# Side-chain requirements of a minibinder against an octopus SCP domain-containing protein

A site that mixes aromatic, aliphatic and charged groups poses a double problem: a binder must cover the nonpolar surface while providing partners for the polar groups it takes out of water. On the target studied here, an SCP domain-containing protein from Octopus, one strand carried valine, phenylalanine, arginine and tryptophan in succession, with loops and helices completing the site.

The target sequence was: MIETSSLNLKHQSPKIFQSVAQTLAMFSKDCLETHNKYRHQHNSPPLHLSEQLSKMAQKWAESVAKESYISYSSQLYRGQQIGQNIVFRWTKQGAAFSGSEVADLWYSQVKNFDFSHYKHRMDTGHFTQLVWKNSQYIGIGKAGNSVGAVAVVVFYFPAGNIQEELQDNVFKTF

The starting binder, a helical protein of 66 residues, was: MKTRLELIKDIREMFFNPEESKIKEIISSLSKEEREKIRKGLKGHQPQYPEDKEAYKKIIKELNSQ

Folding the sequences together gives this model.
């Protein structure tokens, strides 16, 4: 549960709890809406936020932030692989970092994608997963660590970035 | 020998202050083993923001010059 107060035990005031919860909720809302803006432009249906995928994404974001190292989860959801976009960044104290900025970053890989020759590439994979037609659900997690790093993890289900399915799932804008 | 946390803080500093002289200063203060630990960590940390990519390139260039 994104809203659980277990993250903010004991020494947190009600005002601090509300501020943290509001910040994460705003991040998730911005990230989802920006995903769906780009998906609409590429003729893909909107994604829907999943509490279960968000819980999984949050736990993974905490792990990435703790390790200060990006790794992709091997977790399955309903016995199947999940799609993943992950970013990790050192931030200056107090720097803002919105969900729309993260989605814009991942979408920016569209400039590398060749719509006349569909091929999965590492430098297009964030974009192709973001607009992947058959992905229906999204989970969003964000975590910081004690040395000023932030990890954002977004999980998608069903997973995208299957080479044989690119042409059926990634469309040009019209 | 620096701890893992101390090496993570060195990496952070190089991304915050990516001037070549600062990167050289930090990397020159490290042992061969510590530089290898940073190199391995950086392979798993692919920066995605333009300014971080620029810093990453400078860090790798300096590591390769050692």
């Amino acid at each position: 549960m994104i809203e659980t107060s277990s993250l903010n035990l004991k020494h947190q005031s009600p005002k601090i709890f509300q501020s943290v919860a509001q910040t994460l909720a705003m991040f998730s809302k911005d990230c989802l809406e920006t995903h769906n803006k780009y998906r609409h432009q590429h003729n893909s249906p909107p994604l829907h936020l999943s509490e279960q995928l968000s819980k999984m994404a949050q736990k993974w974001a905490e792990s990435v932030a703790k390790e200060s190292y990006i790794s992709y989860s091997s977790q399955l959801y309903r016995g199947q692989q999940i799609g993943q976009n992950i970013v990790f960044r050192w931030t200056k104290q107090g720097a803002a970092f919105s969900g729309s900025e993260v989605a814009d970053l991942w979408y920016s890989q569209v400039k590398n994608f060749d719509f006349s020759h569909y091929k999965h590439r590492m430098d297009t994979g964030h974009f192709t997963q973001l607009v992947w037609k058959n992905s229906q659900y999204i989970g969003i997690g964000k975590a910081g660590n004690s040395v000023g790093a932030v990890a954002v993890v977004v999980f998608y289900f069903p997973a995208g970035n299957i080479q044989e399915e690119l042409q059926d799932n990634v469309f040009k804008t019209f | 020998m620096k701890t893992r946390l101390e090496l993570i803080k060195d990496i952070r500093e190089m991304f915050f202050n990516p001037e070549e002289s600062k990167i050289k200063e930090i990397i020159s203060s490290l042992s061969k083993e510590e530089r290898e630990k940073i190199r391995k960590g950086l392979k798993g940390h692919q920066p995605q923001y333009p300014e971080d990519k620029e810093a990453y390139k400078k860090i790798i260039k300096e590591l390769n010059s050692q």

All structures and effects on binding described here came from computational prediction, not from laboratory measurement. Each design was made by mutating the best binder so far, termed the reference, and was compared with it.

## Y49->F

Binder loop residue Y49 lay against target R89, F97 and L105. When phenylalanine was introduced, the predicted verdict for binding was essentially no change, and the reference was retained. F49 kept all three partners, suggesting that the hydroxyl was dispensable, although binder Q48 lost its hydrogen bond to target W106 and its contact with H126.

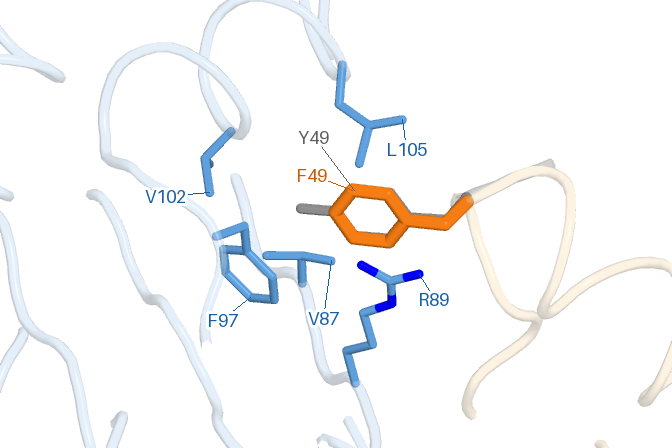
Y49->F with target V87, R89, F97, V102 and L105; close-ups show the old side chain in gray, the new in orange and target residues in blue. Each close-up shows one of several predicted models, with close polar atoms joined by dashes; only those that persist from model to model count as bonds in the text.

## F16->K

In the binder's first helix, F16 covered target W90, T91 and K92. The lysine variant was predicted to lose affinity, and no reliable bound arrangement emerged. A positive charge was probably ill suited to a partly nonpolar patch beside the target's own lysine.

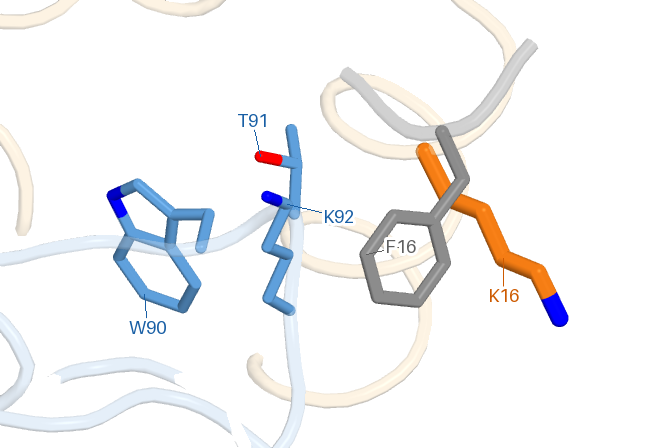
F16->K beside target W90, T91 and K92.

## F15->V

The neighbouring binder residue, F15, rested on target W90. What valine did here was leave computed affinity about level, so the reference stood. V15 still reached W90, while binder Y56 gained a hydrogen bond to that tryptophan and binder D52 lost its salt bridge to target R89. These changes may have offset each other.

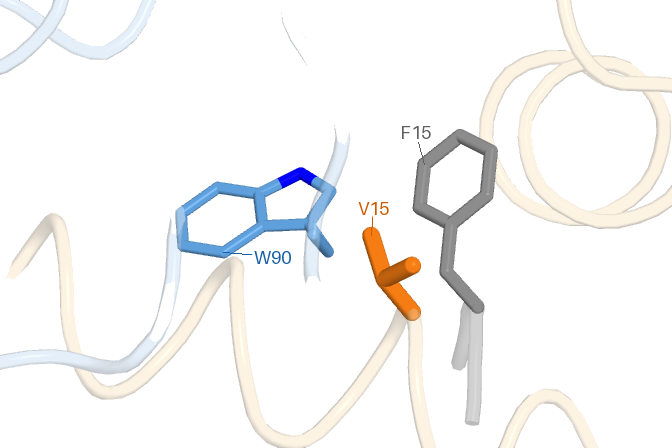
F15->V with target W90.

## R12->L

Binder R12, also in helix 1, lay along target W90 and V147 and hydrogen-bonded to the V147 backbone. Leucine could be called a loser for predicted binding. The variant could not be placed with confidence, perhaps because leucine has neither the reach of arginine nor its side-chain hydrogen-bond donors.

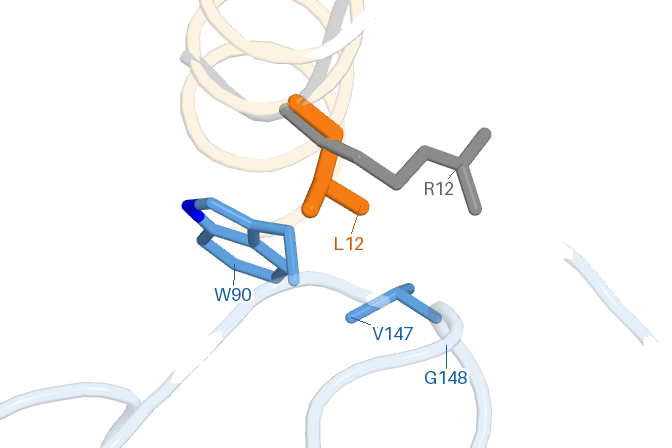
R12->L laid onto the reference pose, with target W90, V147 and G148.

## Q46->V + D52->K

Binder loop residue Q46 only grazed target I70, whereas D52, in helix 4, formed a salt bridge with target R89. With valine and lysine introduced, the modelled verdict was impairment. No dependable complex was obtained. Charge reversal beside R89 was a plausible cause, but neither mutation was examined alone.

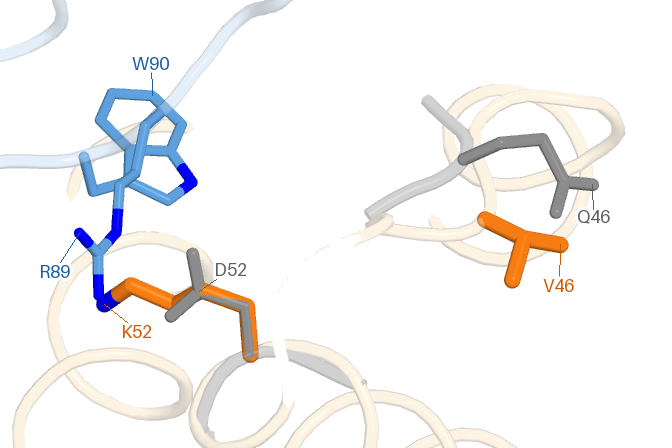
Q46->V + D52->K laid onto the reference pose, with target R89 and W90.

## Y49->K

This design put lysine in place of the binder ring that met target R89, F97 and L105. The variant was expected to bind more weakly, and its position on the target was uncertain. Lysine presumably fitted the hydrophobic residues poorly and brought a like charge close to R89.

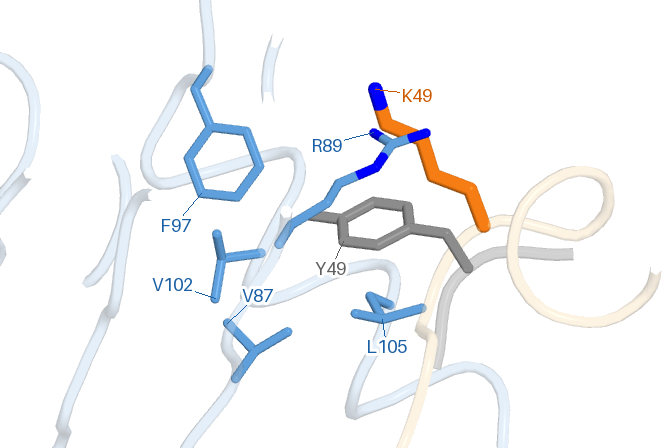
Y49->K superposed on the reference pose, with target V87, R89, F97, V102 and L105.

## F16->Y + Q46->V

A hydroxyl was added to binder F16, which contacted target W90, T91 and K92, and valine replaced Q46 at the fringe of target I70. The effect of the pair was to lower predicted affinity. Its contacts could not be assigned reliably. Both designs containing V46 had now fared worse, but each carried another mutation that could have been responsible.

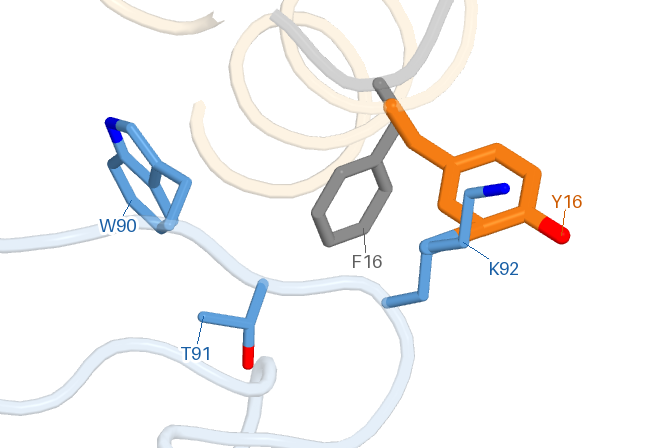
F16->Y near target W90, T91 and K92.

## R12->M

Methionine replaced the binder arginine that spanned target W90 and V147. This design counted as a loser for modelled binding and yielded no trustworthy pose. A long, flexible chain was apparently insufficient, which suggested a role for the hydrogen bond to the target backbone.

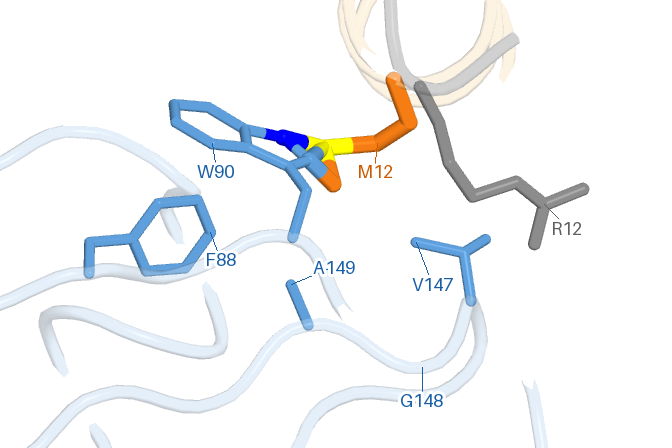
R12->M with target F88, W90, V147, G148 and A149.

## F16->V + Y49->F

Binder F16, against target W90, T91 and K92, became valine, while Y49, against target R89, F97 and L105, became phenylalanine. With both introduced, the predicted verdict was a large improvement, and this design became the reference.

V16 kept the same three partners, and F49 touched target V87, R89 and L105. Binder R12 gained a hydrogen bond to the backbone of target T91 and a contact with G148. Binder I8 shifted from target S68 to V147, and binder R4 lost its hydrogen bond to the backbone of target E67. Because Y49->F alone had been neutral, the gain probably required V16, by itself or together with F49. The smaller side chain may have let helix 1 settle more favorably around target W90.

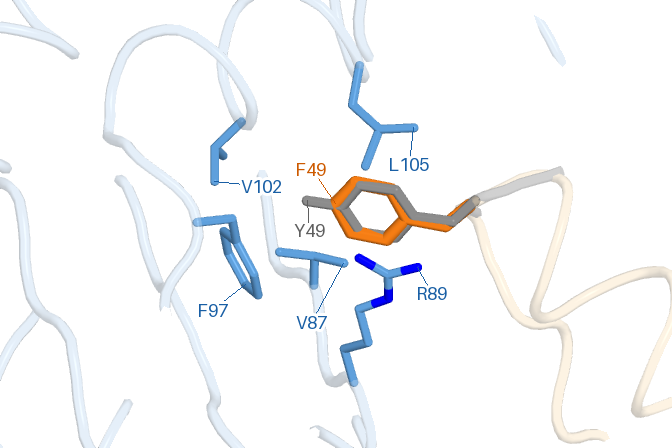
Y49->F in the double mutant, with target V87, R89, F97, V102 and L105.

## R12->F + F49->Q

In the new reference, binder R12 contacted target W90, V147 and G148 and bonded to the T91 and V147 backbones, while binder F49 met target V87, R89 and L105. The doubly mutated variant was predicted to lose much affinity and had no well-defined binding mode. Removing donors at one position and a hydrophobic ring at the other could each have contributed.

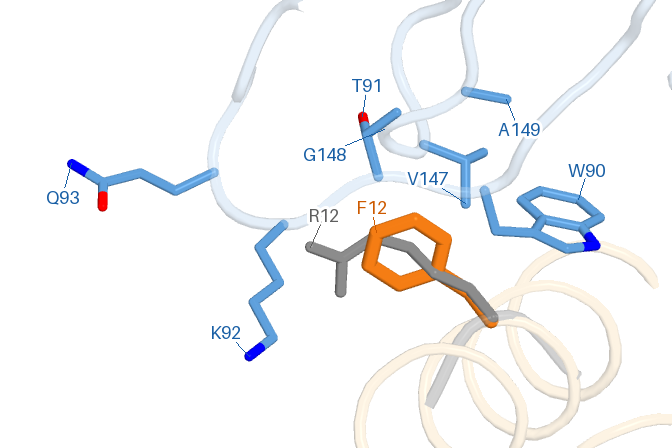
R12->F laid onto the reference pose, with target residues including W90, T91, V147 and G148.

## I11->K + Q48->M

Binder I11, in helix 1, touched target W90. Binder loop residue Q48 sat among target V87, L105 and H126, hydrogen-bonding to W106 and the I86 backbone. What these mutations did was lower computed affinity sharply. K11 still met W90, and M48 lay against L105, W106 and H126 without either hydrogen bond. Helix 1 lost contacts with target T91, V147 and G148, although binder H45 gained one with target I70. The missing bonds, the charge beside W90, or both were likely causes.

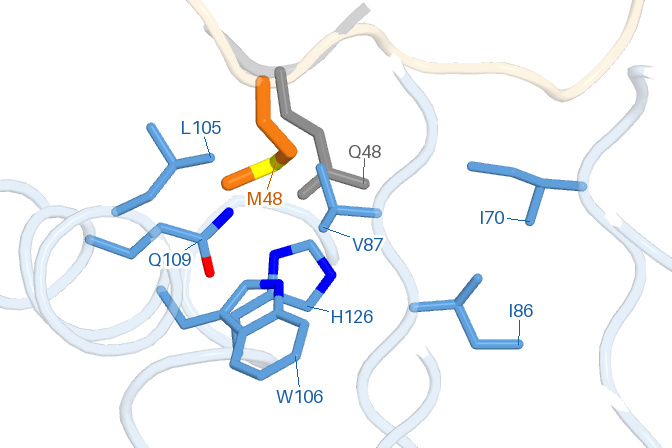
Q48->M with target residues including I86, V87, L105, W106 and H126.

## L5->W

Early in helix 1, binder L5 made only glancing contact with target V147. Tryptophan proved a heavy loser for predicted binding. W5 rested against V147 and the other contacts were unchanged, so the interface offered no explanation for the loss.

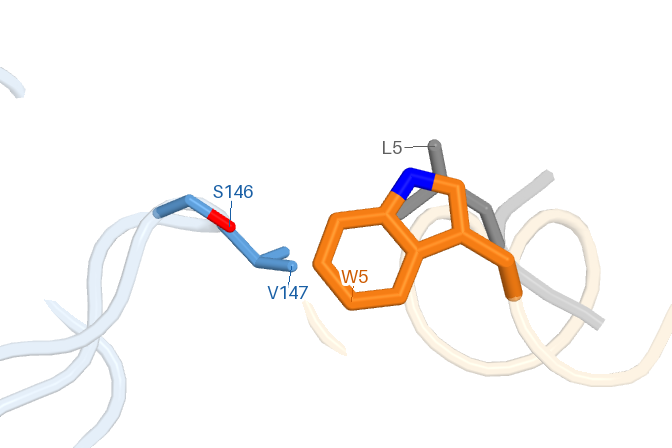
L5->W beside target S146 and V147.

## R12->Y

Tyrosine replaced binder R12, which bridged target W90 and T91 on one side and V147 and G148 on the other. Once it was introduced, the computed verdict was severe impairment. Y12 nevertheless kept those partners, including both backbone hydrogen bonds. Binder R4, I8 and K9 gained contacts, but binder V16, Q48 and D52 lost their packing against target W90, H126 and R89, respectively. The rigid ring may have preserved local interactions at the expense of the wider fit.

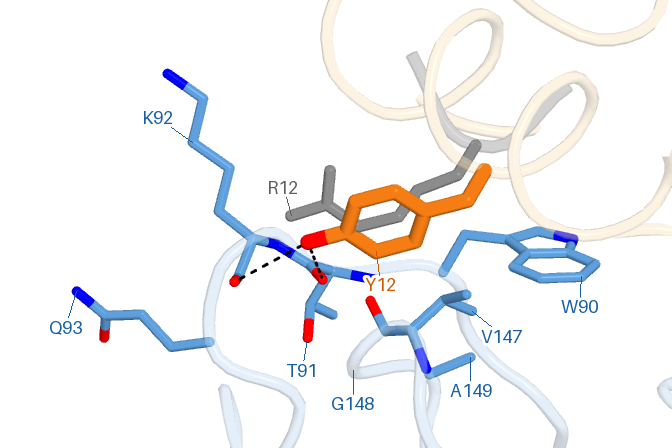
R12->Y with target residues including W90, T91, V147 and G148.

## I11->Y + N17->Q

Binder I11 leaned on target W90, and binder loop residue N17 scarcely reached target K92. The tyrosine and glutamine variant was expected to bind far more weakly, and its placement remained unresolved. Tyrosine may have crowded W90, though an effect of Q17 could not be excluded.

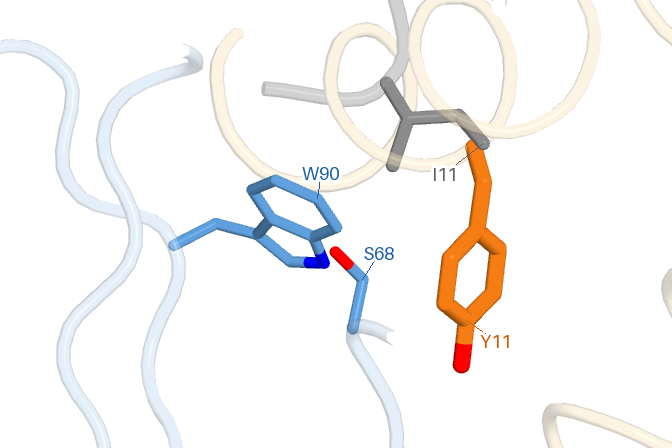
I11->Y near target S68 and W90.

## F15->I

Isoleucine replaced the binder's F15 ring beside target W90. Its effect was to reduce modelled affinity greatly. I15 still touched W90, and binder R4 and K9 gained contacts, but binder R12 lost its packing against target V147 and binder Q48 its hydrogen bond to target W106. Valine had been tolerated here while F16 was present, so the ring at position 15 may have mattered more once its neighbour was small. The different shape of isoleucine was another possible cause.

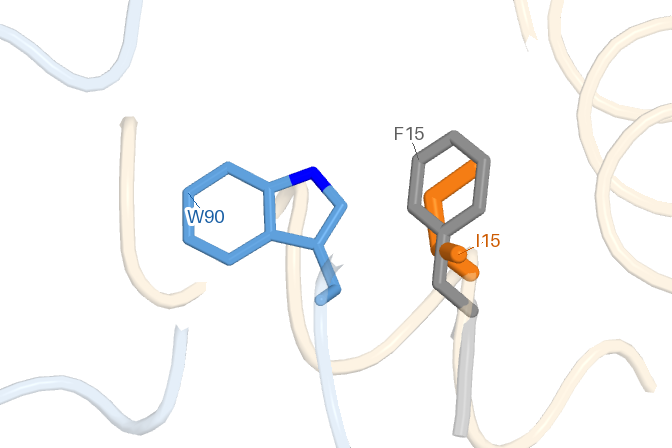
F15->I with target W90.

## Q48->L + F49->E

Both mutations fell in the binder loop, where Q48 bonded to target I86 and W106 and F49 covered target V87, R89 and L105. The pair ranked as a decided loser for predicted binding, with no credible complex. Glutamate might have paired with R89, but any such benefit was apparently outweighed by removing the amide, the ring or both.

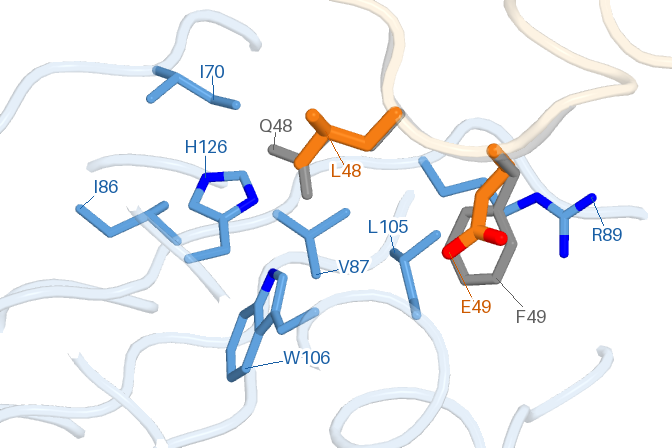
Q48->L + F49->E laid onto the reference pose, with target residues including I86, V87, R89, L105 and W106.

## R12->M + F49->Q

This design removed the binder arginine bonded to the backbones of target T91 and V147, along with the ring over target V87, R89 and L105. With methionine and glutamine introduced, the predicted verdict was a large impairment. No bound geometry could be trusted. Methionine alone had been unfavorable in the starting binder, and glutamine may have added a loss of nonpolar packing.

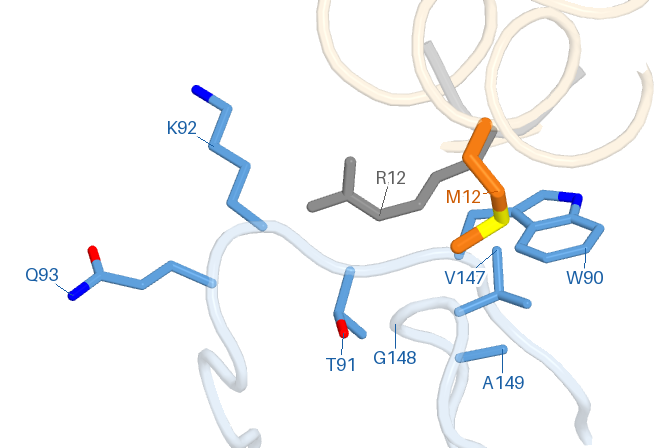
R12->M superposed on the reference pose, with target residues including W90, T91, V147 and G148.

## H45->T

In the binder's third helix, H45 lay against target F88. The threonine variant was predicted to gain affinity and became the reference. T45 touched both F88 and W90 of the target, and binder R4, R12 and Q46 gained hydrogen bonds to the backbones of target E67, G148 and I70, respectively. A compact, branched side chain probably allowed a closer approach to the two aromatic rings.

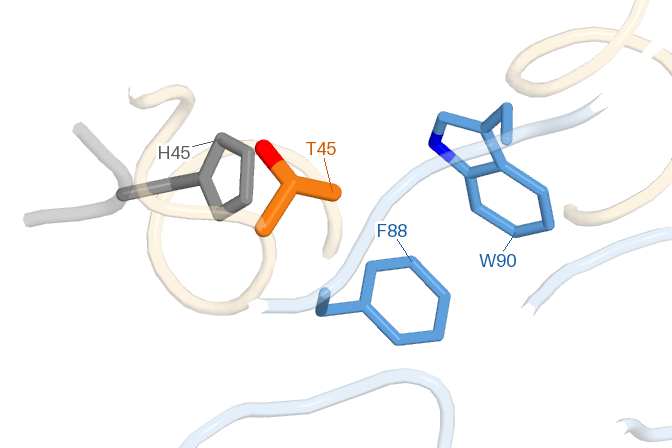
H45->T with target F88 and W90, the previous binder laid onto the new pose.

## What the predictions favored

The best design carried F16->V + H45->T + Y49->F and was predicted to bind far better than the starting binder.

Its sequence was: MKTRLELIKDIREMFVNPEESKIKEIISSLSKEEREKIRKGLKGTQPQFPEDKEAYKKIIKELNSQ

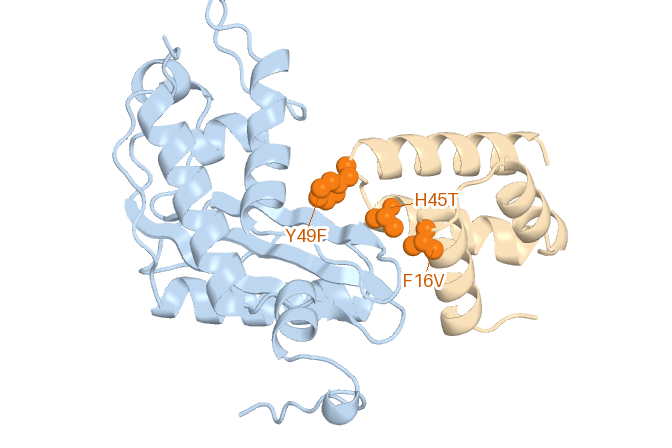
The final complex, with the target in pale blue, the binder in pale orange and side chains that differ from the start as orange spheres.

The modelled interface centred on target W90, which was surrounded by binder I8, I11, R12, F15, V16 and T45. Here the predictions favored compact side chains at positions 16 and 45, with isoleucine retained at 11 and phenylalanine at 15. At position 12 they favored arginine, which combined packing with hydrogen bonds to the backbones of target T91, V147 and G148. Leucine, methionine and tyrosine each fared worse.

In the binder loop, the predictions favored an aromatic ring at position 49, over target V87, R89, F97 and L105. Glutamine at 48 supplied hydrogen bonds to target I86 and W106, although it was replaced only in double mutants. Complementary charges completed the interface, with binder R4 facing target E67 and binder E51 and D52 facing target R89, while binder G44 and Q46 bonded to the backbone of target I70.

The predictions argued against lysine at binder positions 16 and 49, tryptophan at 5 and, alongside V16, isoleucine at 15. On the weaker evidence of paired mutations, they also disfavored lysine or tyrosine at 11, valine at 46, nonpolar residues at 48, glutamine or glutamate at 49, and charge reversal at 52.